Client: The target is Lin2597 protein: MSKYFEYTREENEYYALIKAESKKQADFVYWRDVVKHEDEFAKTGLMIEFNSVEVTEQKALKLFMSSLQEYETEEEIKQGFYETANETILLIDADLI

The starting minibinder is: NPPGKEYSVRVNVGEDGQVSVPVYADGKVIPPFIFKEKNVLIEKVERLSPDIFRLTVRYPSGEIKLKEIHASELR

The predicted pose of the binder on its target:
């Protein structure tokens, strides 16, 4: 069963929206792929918990669709949204580029 | 030579002035980058290579940053 976790910048260092089976799984993806644990994981490994909020599928889809409006149909966006596997980032913070 | 992946970037301005930068590989979107600040202005998008793009970003504060997207490194 897929769930959706939003990491807001008010509660976290970087924004992200992640599709996952659980909060623990989402937090692992966030740690690995968003914050990139450059030195903390190597030393502690035990600090894999972040301030995610589970959001409804409808909210997650709305957030995803609002980022892609111009060049894809609503149907194409929905298909990509639902086809995305668990443990996948749907939206990521522009501060990371 | 067979063509490699075709990368592009777009600038999307959504409701309430939210700015996002979707990145496309062969027409499929890679997770869009979302700016915290509303009304960020992407003044320039430069393609430096087939998979590297440089954005000139003006923030509401007046600050200008150069950001690089390495599209082939995204998932």
């Amino acid at each position: 069963m897929s769930k959706y976790f939003e990491y807001t910048r008010e509660e976290n260092e970087y924004y992200a929206l992640i599709k996952a089976e659980s909060k623990k799984q989402a937090d692992f993806v966030y740690w690995r792929d968003v914050v990139k644990h450059e030195d903390e994981f190597a030393k502690t490994g035990l600090m894999i918990e972040f301030n995610s909020v589970e959001v409804t599928e409808q909210k997650a889809l709305k957030l995803f669709m609002s980022s892609l409006q111009e060049y894809e149909t609503e149907e194409e966006i929905k298909q990509g949204f639902y086809e995305t596997a668990n443990e996948t980032i749907l939206l990521i913070d522009a501060d990371l580029i | 030579n067979p063509p490699g992946k075709e990368y592009s970037v777009r600038v999307n301005v959504g409701e309430d002035g939210q700015v996002s930068v979707p990145v496309y590989a062969d027409g499929k979107v890679i997770p869009p980058f979302i700016f915290k600040e509303k009304n960020v202005l992407i003044e320039k998008v430069e393609r430096l290579s087939p998979d590297i793009f440089r954005l000139t970003v003006r923030y509401p504060s007046g600050e200008i940053k150069l950001k690089e997207i390495h599209a082939s490194e995204l998932r």

Consultant: All structures and effects on binding here are a model's predictions, plausible estimates rather than measurements.

Client: Rate binder mutation p.Pro32Ile: helps, hurts, or neutral?

Consultant: It is predicted to hurt badly. Pro32, in the binder's fourth strand, rests against target Ser67, Leu68 and Leu91 and pairs its backbone with Ile92. The mutant has no reliable docked position, and those contacts don't explain why. The starting design remains our template.

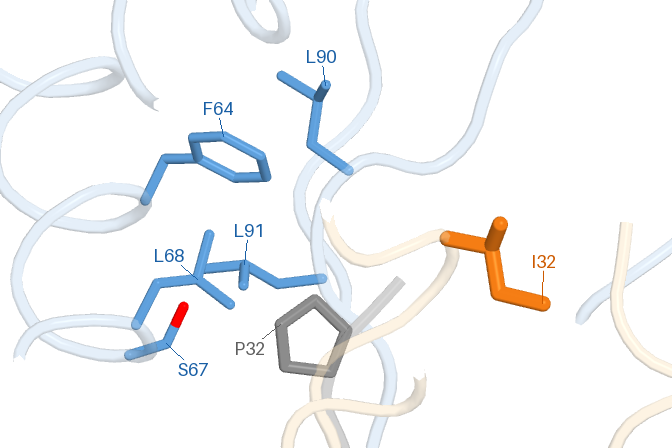
p.Pro32Ile overlaid on the template near target Ser67, Leu68 and Leu91, with the old side chain gray, the new orange and target residues blue. The close-ups each come from a single predicted structure, whose polar contacts are dashed; a bond that most other predictions lack is treated as absent in the text.

Client: Is the version with p.Asn12Leu and p.Lys67His a better binder?

Consultant: No, it is predicted to be far poorer. Binder Asn12 hydrogen-bonds to the backbone of target Ser66 and Gln69, and binder Lys67 to that of Ala94 and Ile97. Leucine's side chain cannot hydrogen-bond and histidine has less reach, so either could explain the lack of a convincing complex.

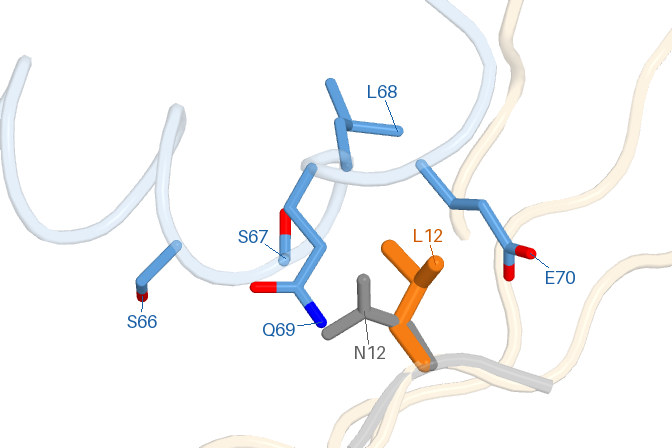
p.Asn12Leu overlaid on the template beside target Ser66, Ser67 and Gln69.

Client: Does p.Phe33Leu make it a weaker binder?

Consultant: Yes, much weaker in the prediction. Binder Phe33 lies against target Ile92, Ala94 and Ile97. With leucine the placement becomes uncertain, suggesting that this nonpolar patch suits phenylalanine's shape.

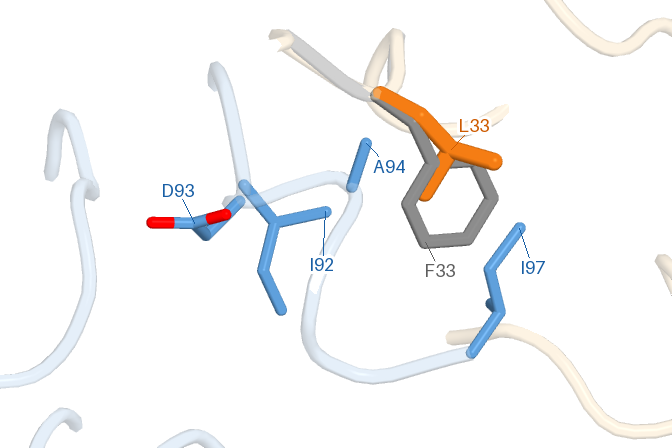
p.Phe33Leu beside target Ile92, Ala94 and Ile97.

Client: Does p.Gly14Ser weaken or strengthen the association?

Consultant: The model says it strengthens it greatly. Gly14, in the binder's second strand, only grazes target Ser66 and Gln69, whereas serine settles against Ser66. Binder Lys36 also gains contact with target Tyr15, and binder Glu37 a salt bridge with target Arg9, though binder Lys67 loses its bond to Ile97. Serine may steady the strand, being less flexible than glycine. This becomes the template.

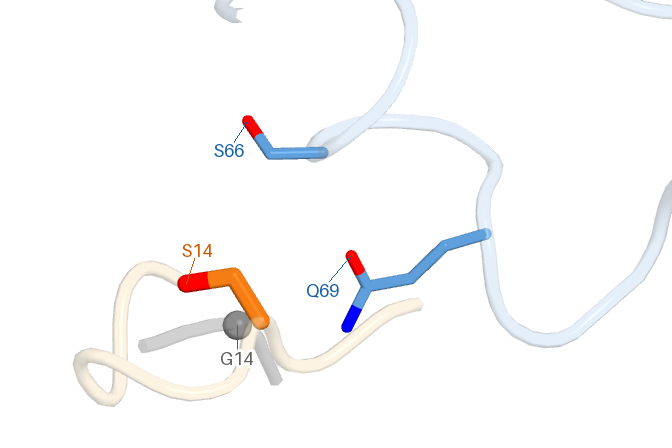
p.Gly14Ser beside target Ser66 and Gln69.

Client: How do you rate p.Pro31Ile with p.Pro32Ile?

Consultant: They are predicted to help, and both carry forward. Binder position 31 keeps target Ile89 and trades Leu90 for Ile92. Position 32 trades Leu68 for Phe64 and adds a backbone hydrogen bond to Leu90. Unlike proline, isoleucine has a backbone NH to donate, which probably extends the strand pairing. Since p.Pro32Ile alone fares badly in the starting design, context evidently matters.

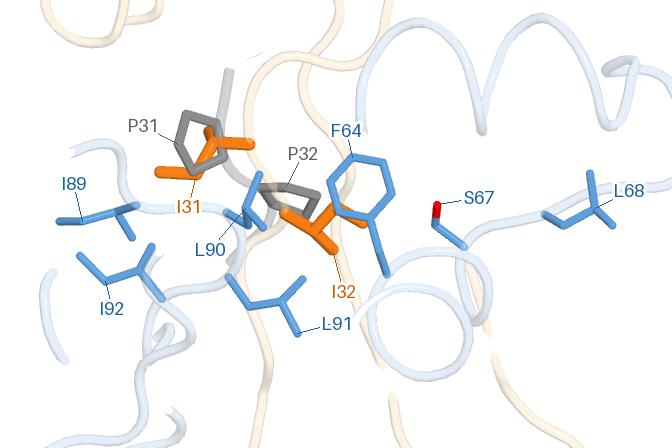
p.Pro31Ile and p.Pro32Ile beside target Phe64 and Ile89 through Ile92.

Client: Is the p.Arg10Ala mutant better than the template?

Consultant: No, they are predicted to be on par, so the template stays. Arg10, in a binder loop, forms a salt bridge with target Glu72, while alanine only brushes Tyr71. That charge pair seems dispensable.

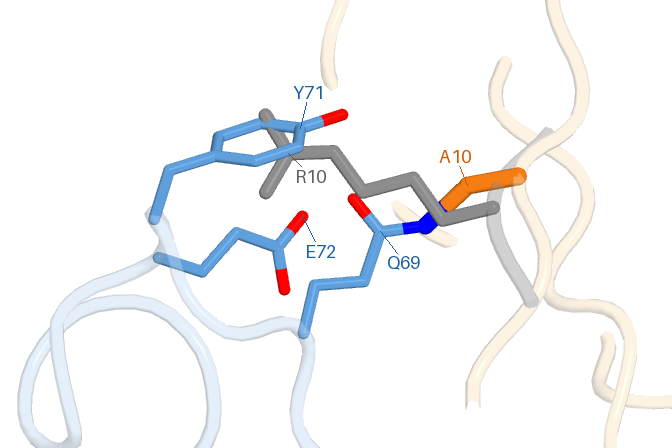
p.Arg10Ala beside target Tyr71 and Glu72.

Client: Is binding weaker with p.Tyr24His?

Consultant: Yes, it is expected to be far weaker. Tyr24, in the binder's third strand, touches and hydrogen-bonds to target Glu72. The histidine mutant finds no dependable binding position, though this doesn't establish that the hydrogen bond is what matters.

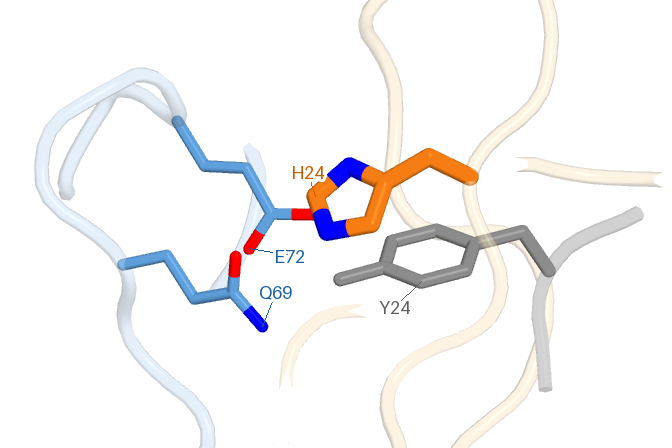
p.Tyr24His overlaid on the template near target Gln69 and Glu72.

Client: Do p.Asn12Asp and p.Thr56Val weaken or strengthen the association?

Consultant: Neither, by prediction, so neither is kept. Binder Asn12 touches target Ser67; the similarly sized aspartate instead meets Leu68 and Gln69, bonding to the latter's backbone. Binder position 56 makes no lasting target contact either way. Binder Tyr24 lets go of Glu72, so that bond looks nonessential.

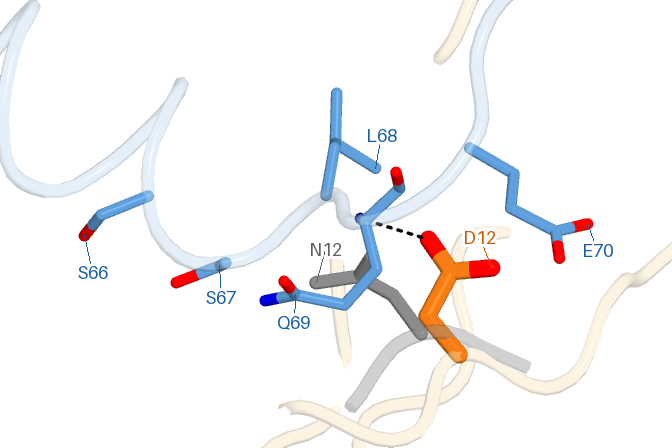
p.Asn12Asp beside target Ser67, Leu68 and Gln69.

Client: What is your rating of p.Lys28Gln with p.Val29Pro?

Consultant: They are computed to help, giving a new template. In the binder's fourth strand, position 28 exchanges a salt bridge with target Glu83 for a hydrogen bond to the backbone of Ile77. Val29 touches only target Phe64, whereas proline also reaches Leu68 and Ile77. Broader nonpolar contact may contribute, but the credit belongs to the pair.

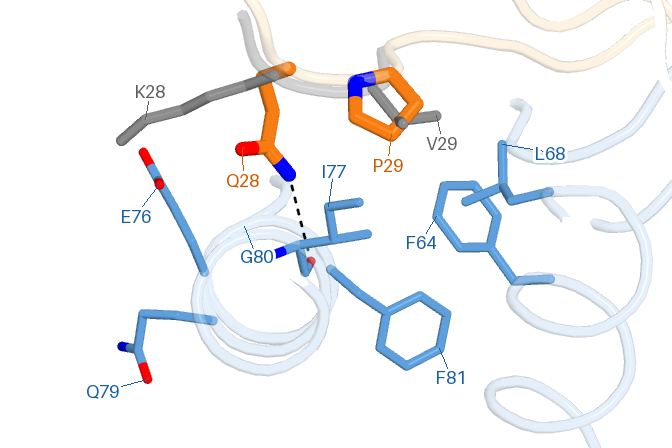
p.Lys28Gln and p.Val29Pro beside target Phe64, Leu68 and Ile77.

Client: Do p.Phe33Trp and p.Leu55Phe make a better binder?

Consultant: No, a far poorer one is predicted, with no trustworthy docking. Binder Phe33 covers target Ile92, Ala94 and Ile97, while binder Leu55 just skims Ile97. Both replacements are bulkier, so either might crowd this patch.

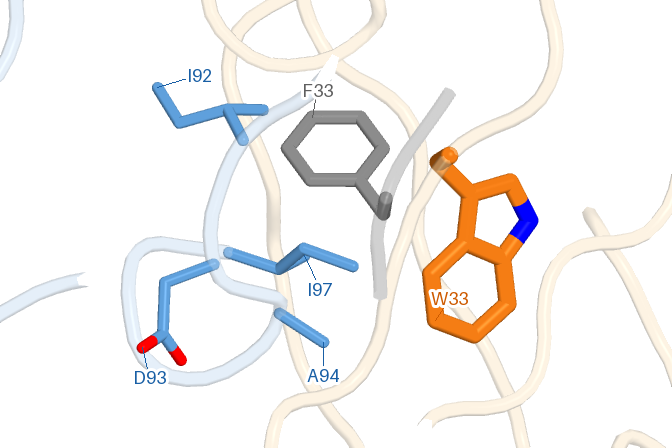
p.Phe33Trp overlaid on the template beside target Ile92, Ala94 and Ile97.

Client: Do p.Ser14Gly and p.Gln28Pro give a weaker binder?

Consultant: Yes, much weaker as modelled, and its position is unresolved. Binder Ser14 now only brushes target Gln69, and binder Gln28 bonds to the backbone of Ile77. Proline cannot donate that bond, and glycine undoes an earlier gain, so both are suspects.

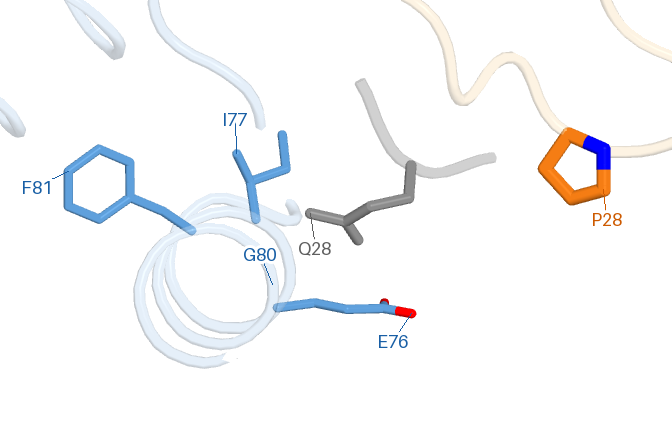
p.Gln28Pro overlaid on the template near target Glu76 and Ile77.

Client: Which way do p.Phe33Tyr and p.Ile69Tyr move the association?

Consultant: They are predicted to weaken it sharply, leaving no credible complex. Binder Phe33 and Ile69 both lean on target Ile97, with Phe33 also meeting Ile92 and Ala94. Added bulk and polar hydroxyls may suit this greasy surface poorly.

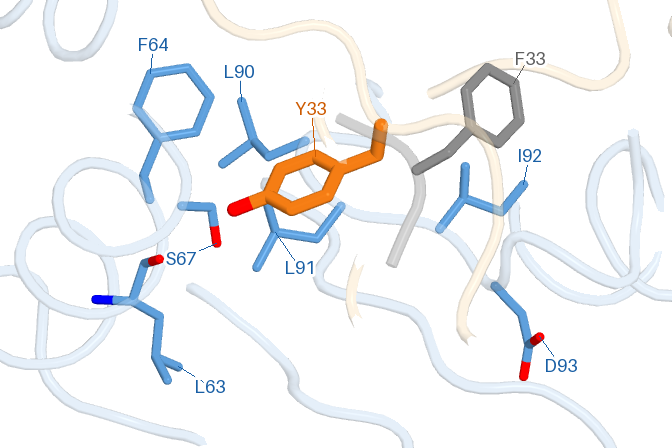
p.Phe33Tyr overlaid on the template near target Leu90 through Asp93.

Client: Rate p.Pro22Thr with p.Gln28Tyr.

Consultant: They are expected to hurt. Binder position 22 touches target Leu68 as either proline or threonine. Tyr28 loses glutamine's bond to target Ile77 and hardly reaches Glu76. That loss could matter, as could a more polar neighbor for Leu68.

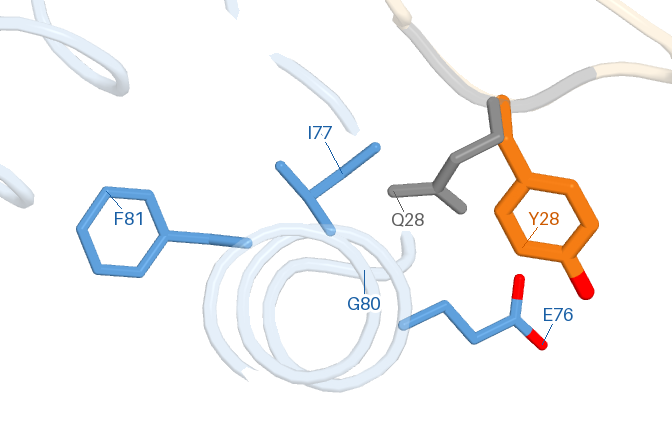
p.Gln28Tyr beside target Glu76 and Ile77.

Client: Is the mutant with p.Ile34Tyr and p.Lys67Gln the better binder?

Consultant: No, it is predicted to be much poorer. Binder position 34 keeps its backbone pairing with target Ile92 and Ala94 and still touches Tyr15, but loses Leu91 and a backbone bond to Arg9. Binder Gln67 touches Ile97 without lysine's bond to Ala94. Either set of losses could be responsible.

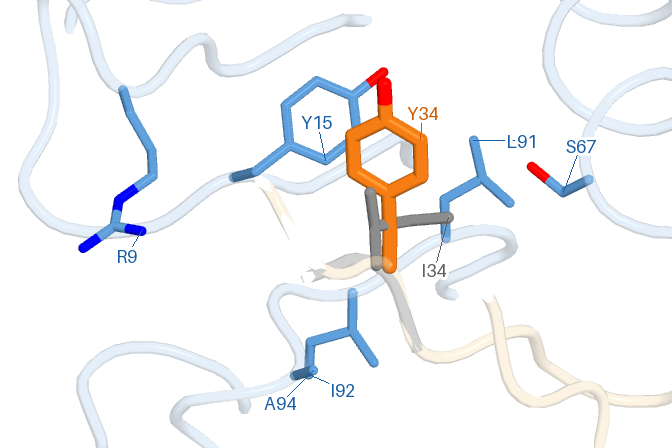
p.Ile34Tyr beside target Arg9, Tyr15, Leu91, Ile92 and Ala94.

Client: Is binding weaker with p.Gln28Lys and p.Ile32Ala?

Consultant: Not weaker, just equivalent in the prediction, so the template stands. Binder Lys28 loses the bond to target Ile77. Ala32 gives up contact with target Phe64, Ser67, Leu68 and Leu91, yet keeps both backbone bonds to Leu90 and Ile92. Those bonds may matter more than side-chain bulk, though new hydrogen bonds from binder Asn12 and Lys67 could compensate.

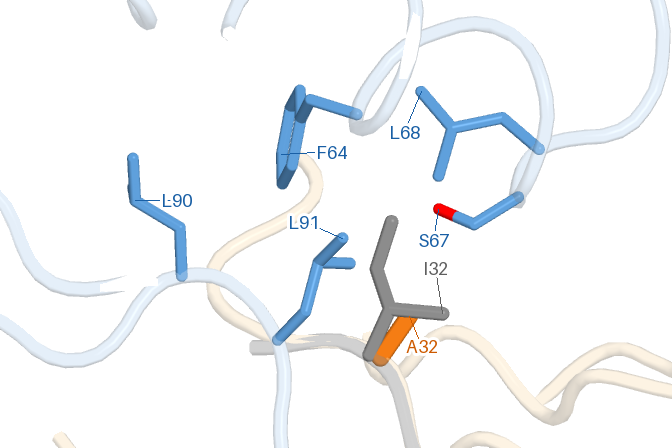
p.Ile32Ala beside target Phe64, Leu90 and Leu91.

Client: Do p.Gln28Lys and p.Lys67Tyr weaken or strengthen the association?

Consultant: The model has them weakening it greatly. Binder Lys28 swaps the Ile77 bond for a salt bridge with target Glu83, and binder Tyr67 touches Ile97 but loses the bond to Ala94. Since the previous mutant tolerates Lys28, suspicion falls on Tyr67, although it is not isolated.

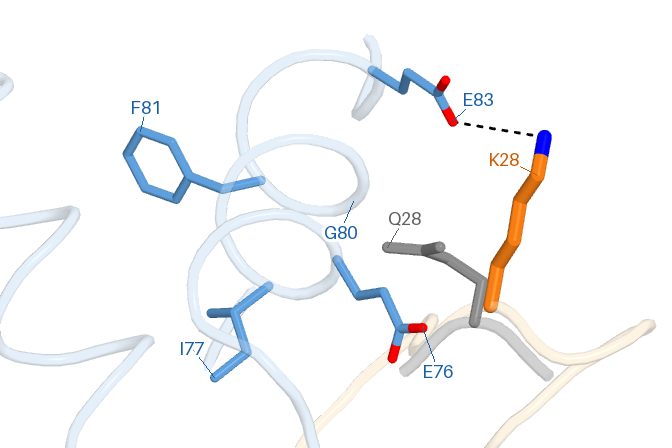
p.Gln28Lys beside target Ile77 and Glu83.

Client: Would you rate p.Tyr24His with p.Lys36Arg as helpful, harmful or neutral?

Consultant: Very harmful, according to the prediction, with no settled placement. Binder Tyr24 now scarcely touches target Leu68, while binder loop residue Lys36 meets target Arg9 and forms a salt bridge with Asp95. Arginine keeps that charge, and His24 already fares badly alone, so histidine is the likelier cause. Tyrosine's slight contact doesn't explain this; perhaps it supports the binder's fold.

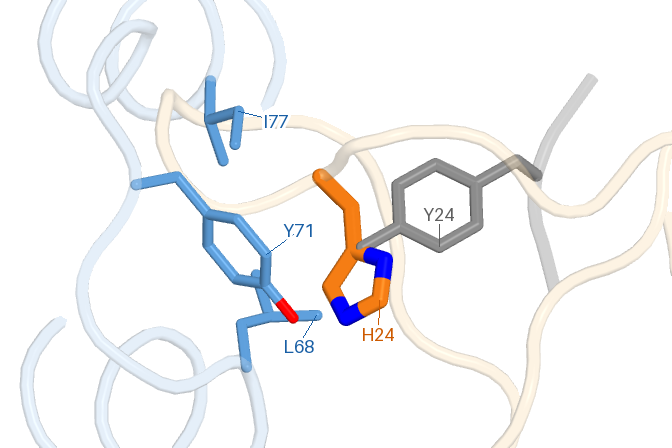
p.Tyr24His overlaid on the template near target Leu68, Tyr71 and Ile77.

Client: Is the p.Ile32Pro mutant better than the template?

Consultant: No, it is predicted to be far poorer. Proline touches the same four target residues as binder Ile32 but cannot donate the backbone bond to Leu90. Nearby, binder Gln28 loses Ile77 and Pro29 loses Phe64. Alongside the alanine result, this suggests the template depends on a backbone NH here.

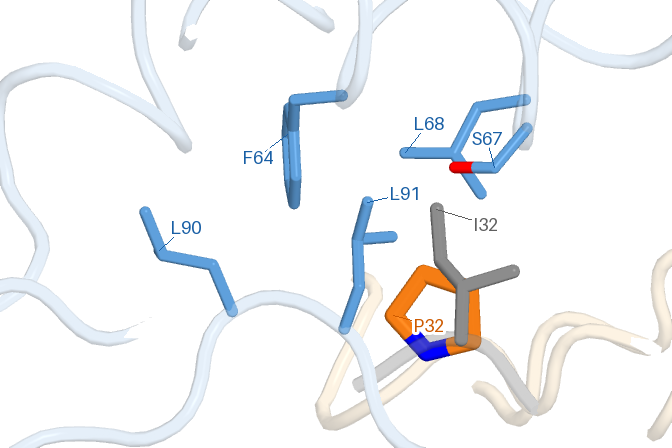
p.Ile32Pro beside target Phe64, Leu90 and Leu91.

Client: Which design is best overall?

Consultant: The template carrying p.Gly14Ser, p.Lys28Gln, p.Val29Pro, p.Pro31Ile and p.Pro32Ile, which is predicted to bind far better than the start, with a confidently modelled interface.

Its sequence is: NPPGKEYSVRVNVSEDGQVSVPVYADGQPIIIFIFKEKNVLIEKVERLSPDIFRLTVRYPSGEIKLKEIHASELR

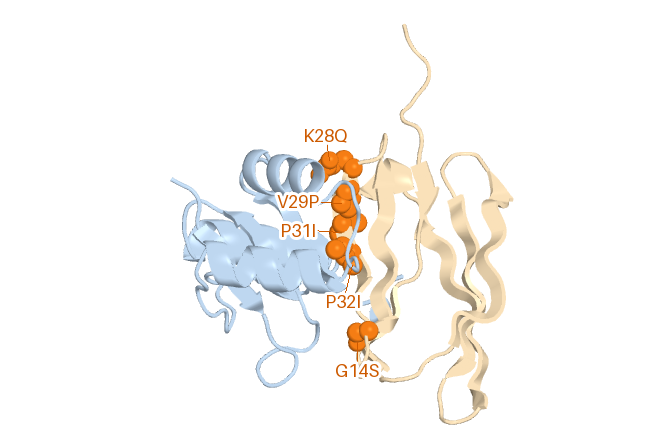
The final complex, with the target pale blue, the binder pale orange and side chains that differ from the start as orange spheres.

Client: What does this target want from a binder?

Consultant: The predictions favor a strand whose positions 32 and 34 pair with the backbone of target Leu90, Ile92 and Ala94. Around it they favor nonpolar side chains: Pro29 against target Phe64, Leu68 and Ile77, isoleucines at 31, 32 and 34, and Phe33 with Ile69 by target Ile97. At the edges, they favor binder Ser14, Tyr24, a small polar residue at 12, and Lys67 reaching the target's backbone. Binder Arg10 appears optional, and position 28 accepts glutamine or, in some settings, lysine.

They argue against glycine at 14, histidine at 24, replacing Phe33, and proline at 32 once the strand pairing is extended. Tyrosine at 28, 34 or 69 and replacements for Lys67 also look unfavorable, though that evidence comes only from paired mutations.